# Antibody Fv design against a peptidase A2 domain-containing protein

The target is a peptidase A2 domain-containing protein from the Microgenomates group, possibly a single domain of it: MIYLSGNHPFLRLKINLPKDRWKTIECLIDTGFSGGVSLPQKFRKYFFEDKFVETRFALADGSEIITDATYTKVEYNRKLKDVTIVFIGNSGCLVGVEFLNHMKFCFDFEERKVSLE

The starting Fv, numbered sequentially along each of VH and VL, is: VH: DVQLQESGPSLVKPSQTLSLTCSVTGDSNRNGPWSWIRKFPGNRLEYMGYVSSLGRTEYNPSLKSRISITRDTSKNQYYLDLNSVTTEDTATYYCANLRRGYWGQGTLVTVSA VL: DIVLTQSPATLSVTPGNSVSLSCRASQSIDEVLHWYQQKSHESPRLLIKYADARVSGIPSRFRGRGRGTRFRLSINSVETEDFGMYFCQQESSQPWTFGGGTKLEIK

Folding the sequences together gives this model.
């Protein structure tokens, strides 16, 4: 499900966790985020940390951080996508251009409508 | 099945460099971030720093450029160098992967004239 | 640096009784707080990750809780093998820091 909260587009996804469990997450759609899904640090406890690999992210101030990444499936609109998960920030979930690839995202600011197909 | 083992001298003189080696067995994947931690007399633990699998280092500012952590991924070994030691650097030194909860047995290093 | 203050410094308990150990952070660390046990002449043993996630093989009598700046480790029905030092550690912000510890000893 895609919706607006205030002036920001959000996407409700199901994310696959170990032992084939599924958790619903609500993500800000961020076209400036090049990855798939970003989760807060506290979500690390749901995954097998020995499967993580390190990856680099450049921040807006030009500095770099190194964060852990892993891979899983997400479900949106009864379709599965493989995504890269990273653990950046303290509070919110993001979806980025890796997830949006091959989809049509539209935000009409005048009509206050969002769609993802 | 991951094992960490510290090795190096147990006695170092003041003003010298303390050099320790961490050898890792049983984990070949990506050589995750490897940290050095020390425990002072009186049970105070201090995080010293790490080296990542991508070669980036992060050091505790309290060690003020005295510290260097390096790696040899072909040998699966990680090294601590602490320069200009004093008696206040006497501690048990551990290598660890803090995120995965793996710790070495620790090695006591005494700094004494 | 984020300071972790553990209280009490020493906790005396008769085996079979339950205890609660406190860790307070100088600023919010959300849930990114880990608990370790260290017995004499041993390496620290990770008990709890991310405030409440018990590590595999850790007895269920160990329970963690907390968020923000206030965290607790509970041990229900303390056993003789539980005596030793307990440390909290934060991984929210560099440099990562440890608390000063709580010594759990027999009463």
């Amino acid at each position: 499900m895609i919706y607006l909260s205030g002036n920001h587009p959000f996407l409700r996804l199901k994310i696959n966790l170990p032992k084939d469990r599924w958790k619903t997450i609500e993500c800000l759609i961020d076209t400036g985020f090049s990855g798939g899904v970003s989760l807060p640090q506290k979500f690390r406890k749901y995954f097998f940390e020995d499967k993580f690999v390190e990856t680099r992210f450049a921040l807006a101030d030009g500095s770099e951080i190194i964060t852990d990444a892993t891979y899983t499936k997400v479900e949106y609109n009864r379709k599965l996508k493989d995504v890269t998960i990273v653990f950046i920030g303290n509070s919110g979930c993001l979806v980025g251009v890796e997830f949006l690839n091959h989809m049509k995202f539209c935000f009409d600011f005048e009509e206050r409508k969002v769609s993802l197909e | 099945d991951v094992q960490l083992q510290e090795s190096g001298p147990s006695l170092v003189k003041p003003s010298q460099t303390l050099s320790l080696t961490c050898s890792v067995t049983g984990d070949s994947n990506r050589n995750g971030p490897w940290s050095w931690i020390r425990k002072f007399p009186g049970n105070r633990l201090e995080y010293m720093g790490y080296v990542s699998s991508l070669g980036r280092t992060e050091y505790n500012p309290s060690l003020k450029s005295r510290i260097s952590i390096t790696r040899d991924t072909s040998k699966n070994q990680y090294y601590l160098d602490l320069n200009s030691v004093t008696t206040e650097d006497t501690a048990t030194y551990y290598c660890a992967n803090l995120r995965r909860g793996y710790w070495g047995q620790g090695t006591l290093v005494t700094v004494s004239a | 640096d984020i300071v972790l203050t553990q209280s009490p410094a020493t906790l005396s308990v008769t085996p079979g009784n339950s205890v609660s150990l406190s860790c307070r952070a100088s600023q919010s660390i959300d849930e990114v707080l880990h608990w370790y046990q260290q017995k004499s002449h041993e390496s620290p043993r990770l008990l709890i990750k991310y405030a409440d996630a018990r590590v595999s093989g850790i007895p269920s009598r160990f329970r963690g809780r907390g968020r923000g700046t206030r965290f607790r480790l509970s041990i229900n029905s303390v056993e003789t093998e539980d005596f030793g030092m307990y440390f909290c550690q934060q991984e929210s912000s560099q440099p990562w820091t440890f608390g000063g510890g709580t010594k759990l000893e027999i009463k």

All structures and binding effects described here are computed, and none has been measured.

1. Does VH R56K give better affinity than the starting design has? No, predicted affinity is poorer. VH R56, in CDR-H2, rests against target I66, and with lysine the complex cannot be modelled reliably. Both side chains are long and positive, so that contact alone does not explain the loss. The start remains the working design.

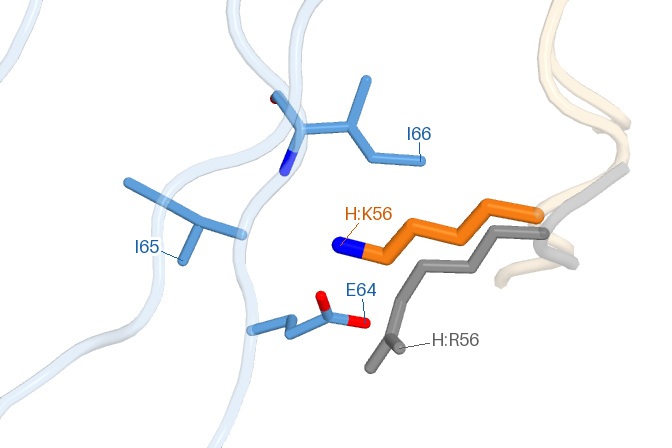
VH R56K is overlaid on the earlier pose near target E64, I65 and I66, with the old side chain gray, the new one orange and target residues blue. Only one of the repeated predictions is pictured each time, with dashes for its possible hydrogen bonds; a bond that most other predictions lack is treated as absent in the text.

2. Do VH S52P, VL D30S and VL E31Y together reduce the binder's hold? Yes, the predicted hold is reduced. VH S52 lies against target I66. In CDR-L1, VL D30 grazes the target, while VL E31 contacts target K42 and forms a salt bridge with K45. The mutant's placement is uncertain. Removing acids beside these lysines may hurt, as may proline in CDR-H2. The edits are dropped.

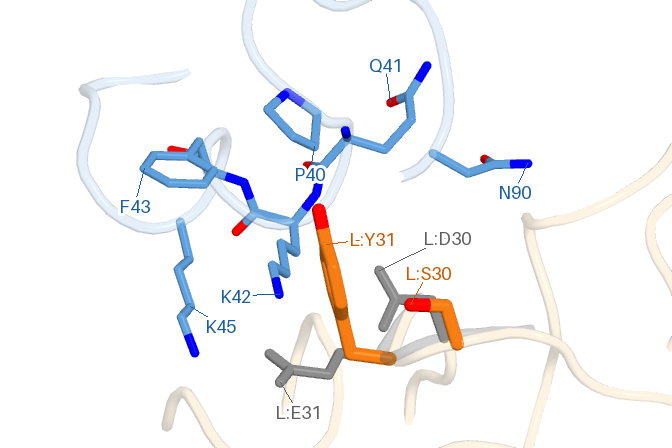
VL E31Y and D30S are overlaid on the earlier pose near target Q41, K42, K45 and N90.

3. Compared with the working design, does the VL D30E mutant have improved binding? No, predicted binding declines. The aspartate only brushes target K42 and N90, and the longer glutamate, despite its equal charge, yields no dependable pose. The contacts leave this unexplained, and the aspartate stays.

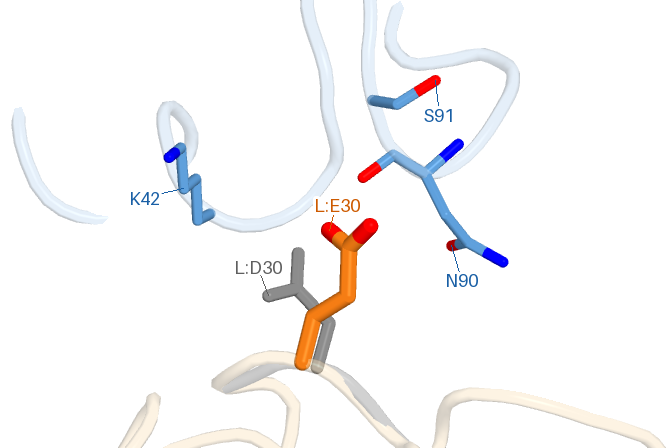
VL D30E is shown with target K42, N90 and S91.

4. True or false: VH P33Y strengthens binding. True, predicted binding improves. In CDR-H1, proline scarcely reaches target E54, whereas tyrosine lies against D68 on a target strand. VH N29, N31 and S52 also gain contacts, while VH L54 and R100 lose some. The larger ring probably covers surface that proline cannot reach. The edit joins the working design.

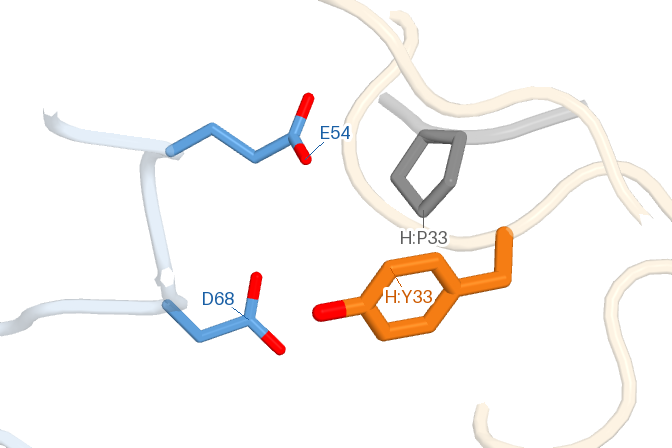
VH P33Y is shown with target E54 and D68.

5. Does VH S52L give better affinity than the working design has? Yes, predicted affinity is better. Serine's hydrogen bond to target E54 gives way to leucine packing against E54 and I66, which suggests that this strand surface suits a nonpolar side chain. VH G32, Y33 and R56 gain hydrogen bonds, although losses include the salt bridge from VH R99 to target D68. The edit is kept.

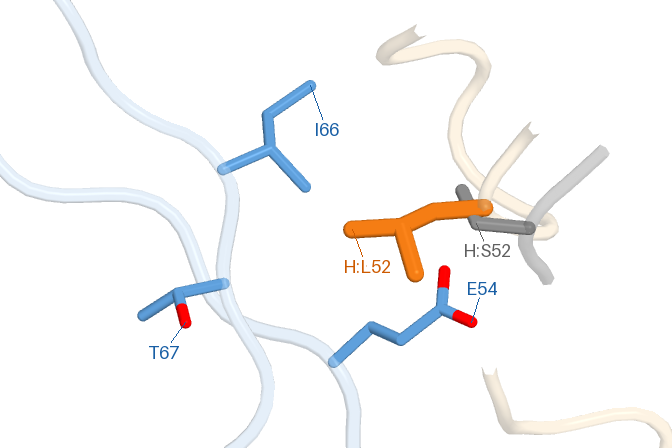
VH S52L is shown with target E54, I66 and T67.

6. Do VH N31S, S53N and R56K loosen the binder's hold? No, the modelled hold becomes firmer. VH S31 packs against target F52, where asparagine bonds to the backbone. VH N53 retains a backbone hydrogen bond to target E54 and adds packing, while VH K56 touches target I66 without arginine's hydrogen bond. All three edits are carried forward. Since VH R56K alone fares worse in the starting design, it may simply be tolerated here.

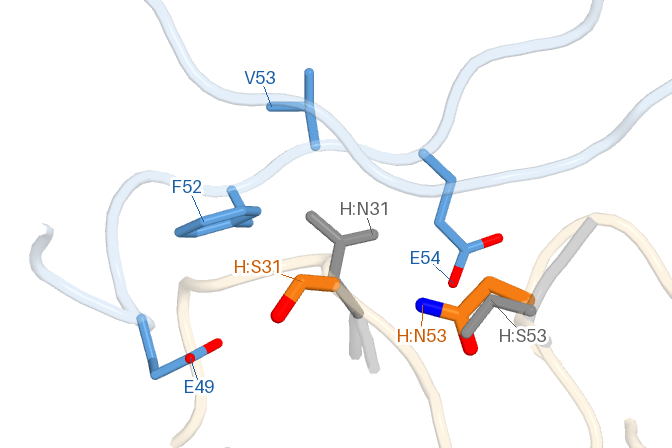
VH N31S and S53N are shown with target E49, F52, V53 and E54.

7. Against the working design, does the mutant with VH N29I, VH S31H and VL Y50Q bind better? No, predicted binding declines sharply, and no reliable pose emerges. Beforehand, VH N29 has no stable contact, VH S31 meets target F52, and VL Y50 in CDR-L2 lies against the target's helical R44 and K45. Losing that ring is a plausible cause, though it is not tested alone. The edits are discarded.

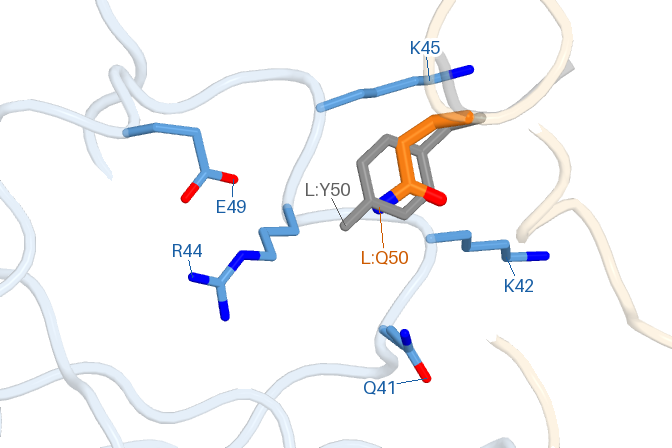
VL Y50Q is overlaid on the earlier pose near target K42, R44, K45 and E49.

8. True or false: VH L54V with VL E31D and V32W strengthens binding. False; predicted binding gets much weaker, and the mutant cannot be placed with confidence. Shorter side chains might pull VH 54 away from target E54, T55 and I66, and VL 31 away from its salt bridge with target K45. Tryptophan might crowd target Q41, which VL V32 already contacts. The working design stands.

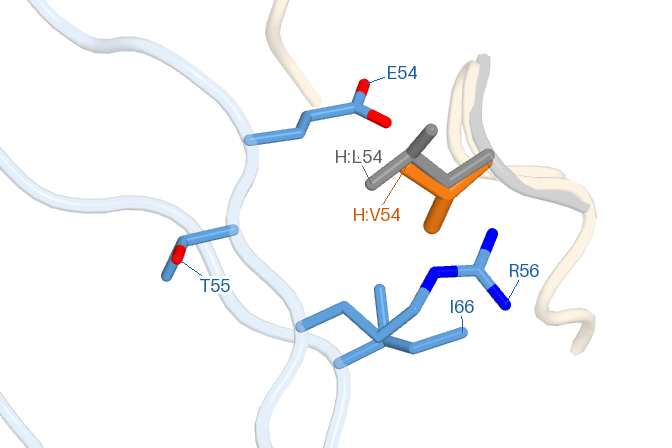
VH L54V is overlaid on the earlier pose near target E54, T55, R56 and I66.

9. Do VH N29F, S31I and K56V give better affinity? No, predicted affinity is far poorer. In the working design, VH N29 lacks a steady partner, VH S31 contacts target F52, and VH K56 contacts target I66. Hydrophobic replacements may suit the nearby polar backbone poorly, but without a trustworthy pose the cause stays open. None is kept.

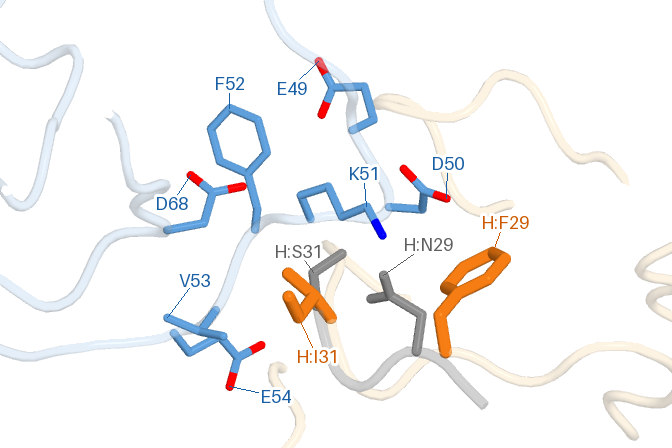
VH S31I and N29F are shown with target E49 through E54 and D68.

10. Does VH R99N reduce the binder's hold? Yes, the predicted hold is greatly reduced. This CDR-H3 arginine packs against target R44 despite their like charges. Asparagine removes the repulsion but only skims target R44, E49 and D68. VH G32 also loses its hydrogen bond to target E54, and VH Y33 its packing against target D68. Reach seems to matter more than charge relief, and arginine stays.

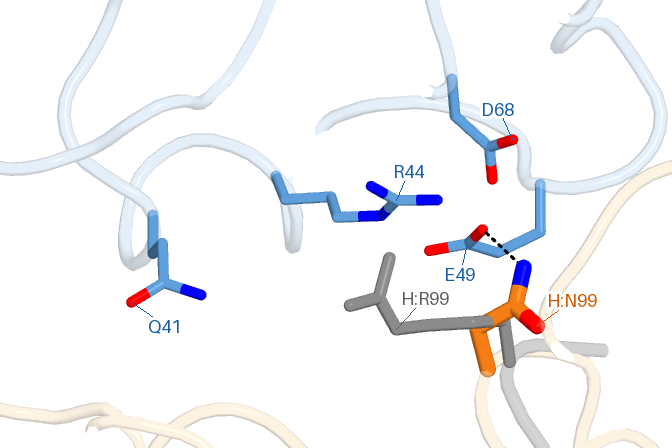
VH R99N is shown with target Q41, R44, E49 and D68.

11. Compared with the working design, does VH R99Y with VL E91M and S92F improve binding? Yes, computed binding improves. VH Y99 preserves the packing against target R44 without a like charge. In CDR-L3, the backbone hydrogen bond to target Q41 passes from VL 91 to VL F92, which also lies against target N90. Either change could help, and all three edits enter the working design.

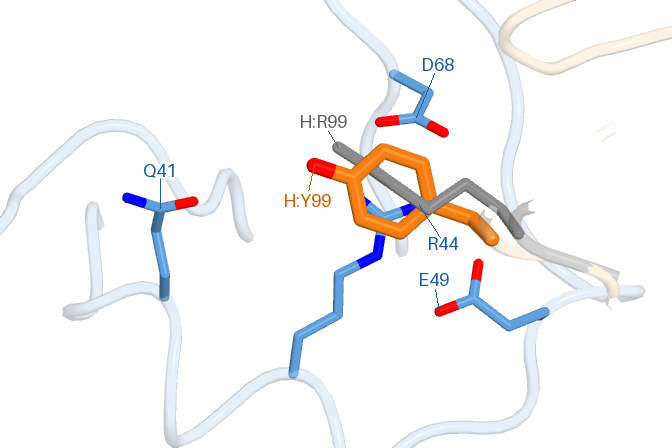
VH R99Y is shown with target Q41, R44, E49 and D68.

12. True or false: VH S31L, VH Y33N and VL F92S strengthen binding. False; binding is predicted to be much weaker. VH 31 loses its hydrogen bond to the target F52 backbone and its contact with V53. VH 33 loses its bond to target T67 and its packing against D68, and VL 92 gives up its bond to target Q41 and its contact with N90. New CDR-L1 contacts apparently cannot compensate, and the edits are dropped.

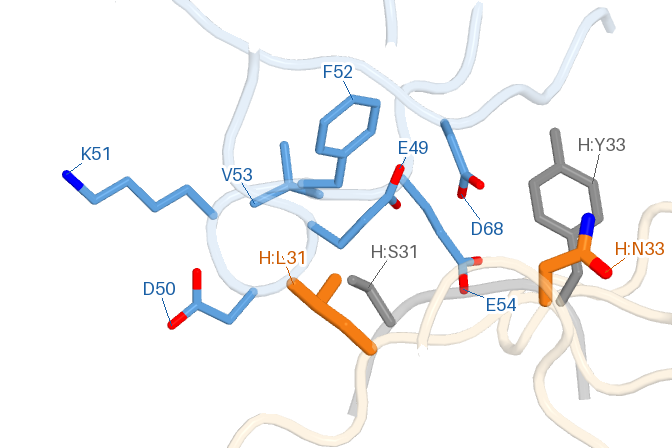
VH S31L and Y33N are shown with target F52, V53, E54 and D68.

13. Do VH K56R, VH Y99M and VL V32L give better affinity? No, expected affinity is poorer. Each adds contact: VH R56 bonds to the target I66 backbone, VH M99 reaches target E49 as well as R44, and VL L32 meets target Q41 and K42. The cost may lie elsewhere, since VH Y33 trades target T67 and D68 for R44, and VH G32 loses its bond to target E54. The working design is unchanged.

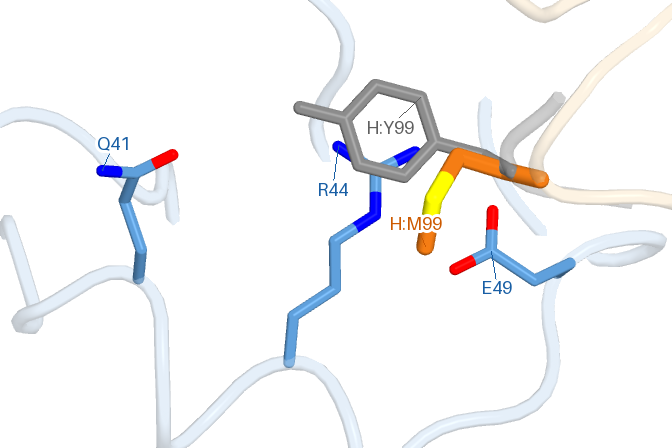
VH Y99M is shown with target Q41, R44 and E49.

14. Do VH R30G, VH Y99R and VL M91F weaken the binder's hold? Yes, the predicted hold falls steeply, leaving no dependable pose. VH R30 and VL M91 make only glancing contact with target E54 and Q41, respectively. Replacing VH Y99 may restore repulsion with target R44, and glycine may loosen CDR-H1, but the effects cannot be separated. The edits are set aside.

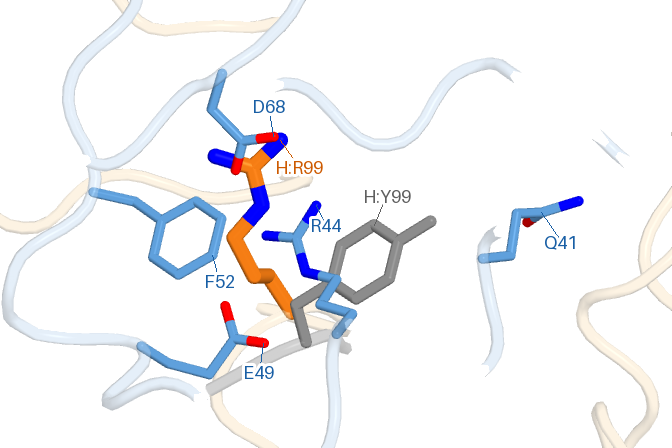
VH Y99R is overlaid on the earlier pose near target Q41, R44, E49 and D68.

15. Against the working design, does the VL V32H mutant have improved binding? No, predicted binding declines greatly. Histidine presses against target Q41 and K42, which valine hardly reaches. Although VH gains contacts, VL D52 loses its salt bridge with target K45, and VL F92 its hydrogen bond to target Q41. Extra bulk probably displaces these neighbours, consistent with the mutants carrying tryptophan or leucine here. Valine stays.

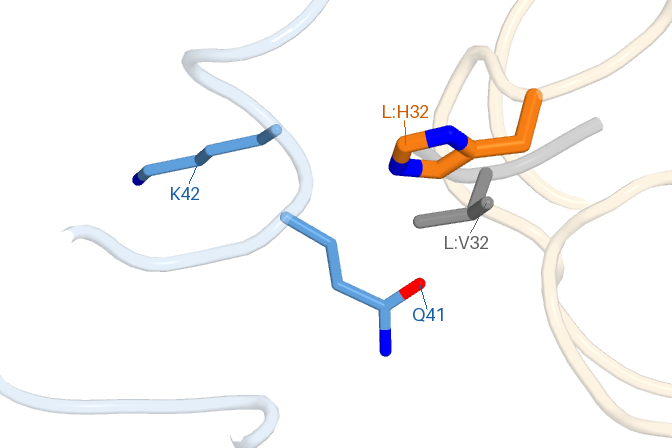
VL V32H is shown with target Q41 and K42.

The best design overall is mutant 11, carrying VH N31S, P33Y, S52L, S53N, R56K and R99Y with VL E91M and S92F. It is predicted to bind far better than the start, with moderate confidence in its modelled interface. Its sequence is: VH: DVQLQESGPSLVKPSQTLSLTCSVTGDSNRSGYWSWIRKFPGNRLEYMGYVLNLGKTEYNPSLKSRISITRDTSKNQYYLDLNSVTTEDTATYYCANLYRGYWGQGTLVTVSA VL: DIVLTQSPATLSVTPGNSVSLSCRASQSIDEVLHWYQQKSHESPRLLIKYADARVSGIPSRFRGRGRGTRFRLSINSVETEDFGMYFCQQMFSQPWTFGGGTKLEIK

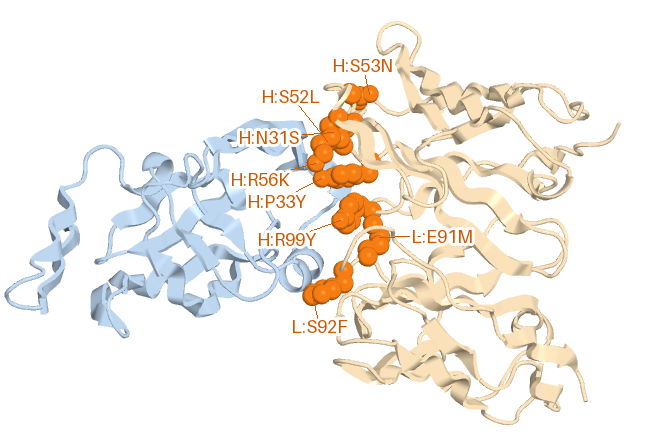
The whole final complex shows the target in pale blue, the binder in pale orange and side chains that differ from the start as orange spheres.

Along the target's strands, the predictions favor tyrosine at VH 33 against target T67 and D68, and leucine at VH 52 against target E54 and I66, each supported by a single edit. VH L54 adds nonpolar packing, and the backbones of VH G32, N53 and L54 hydrogen-bond to target E54. With evidence only from combined edits, they also favor small polar residues at VH 29 and 31 beside the target F52 backbone.

Around the target's helical Q41 to K45, the predictions favor a large, preferably uncharged side chain at VH 99, such as tyrosine, against target R44. The best model also has aromatic rings at VL 50 and 92, and acids at VL 31 and 52 paired with target K45. The predictions argue against short side chains at VH 33 or 99, bulk at VL 32, changes to the CDR-L1 acids, and new contacts gained at the expense of this network.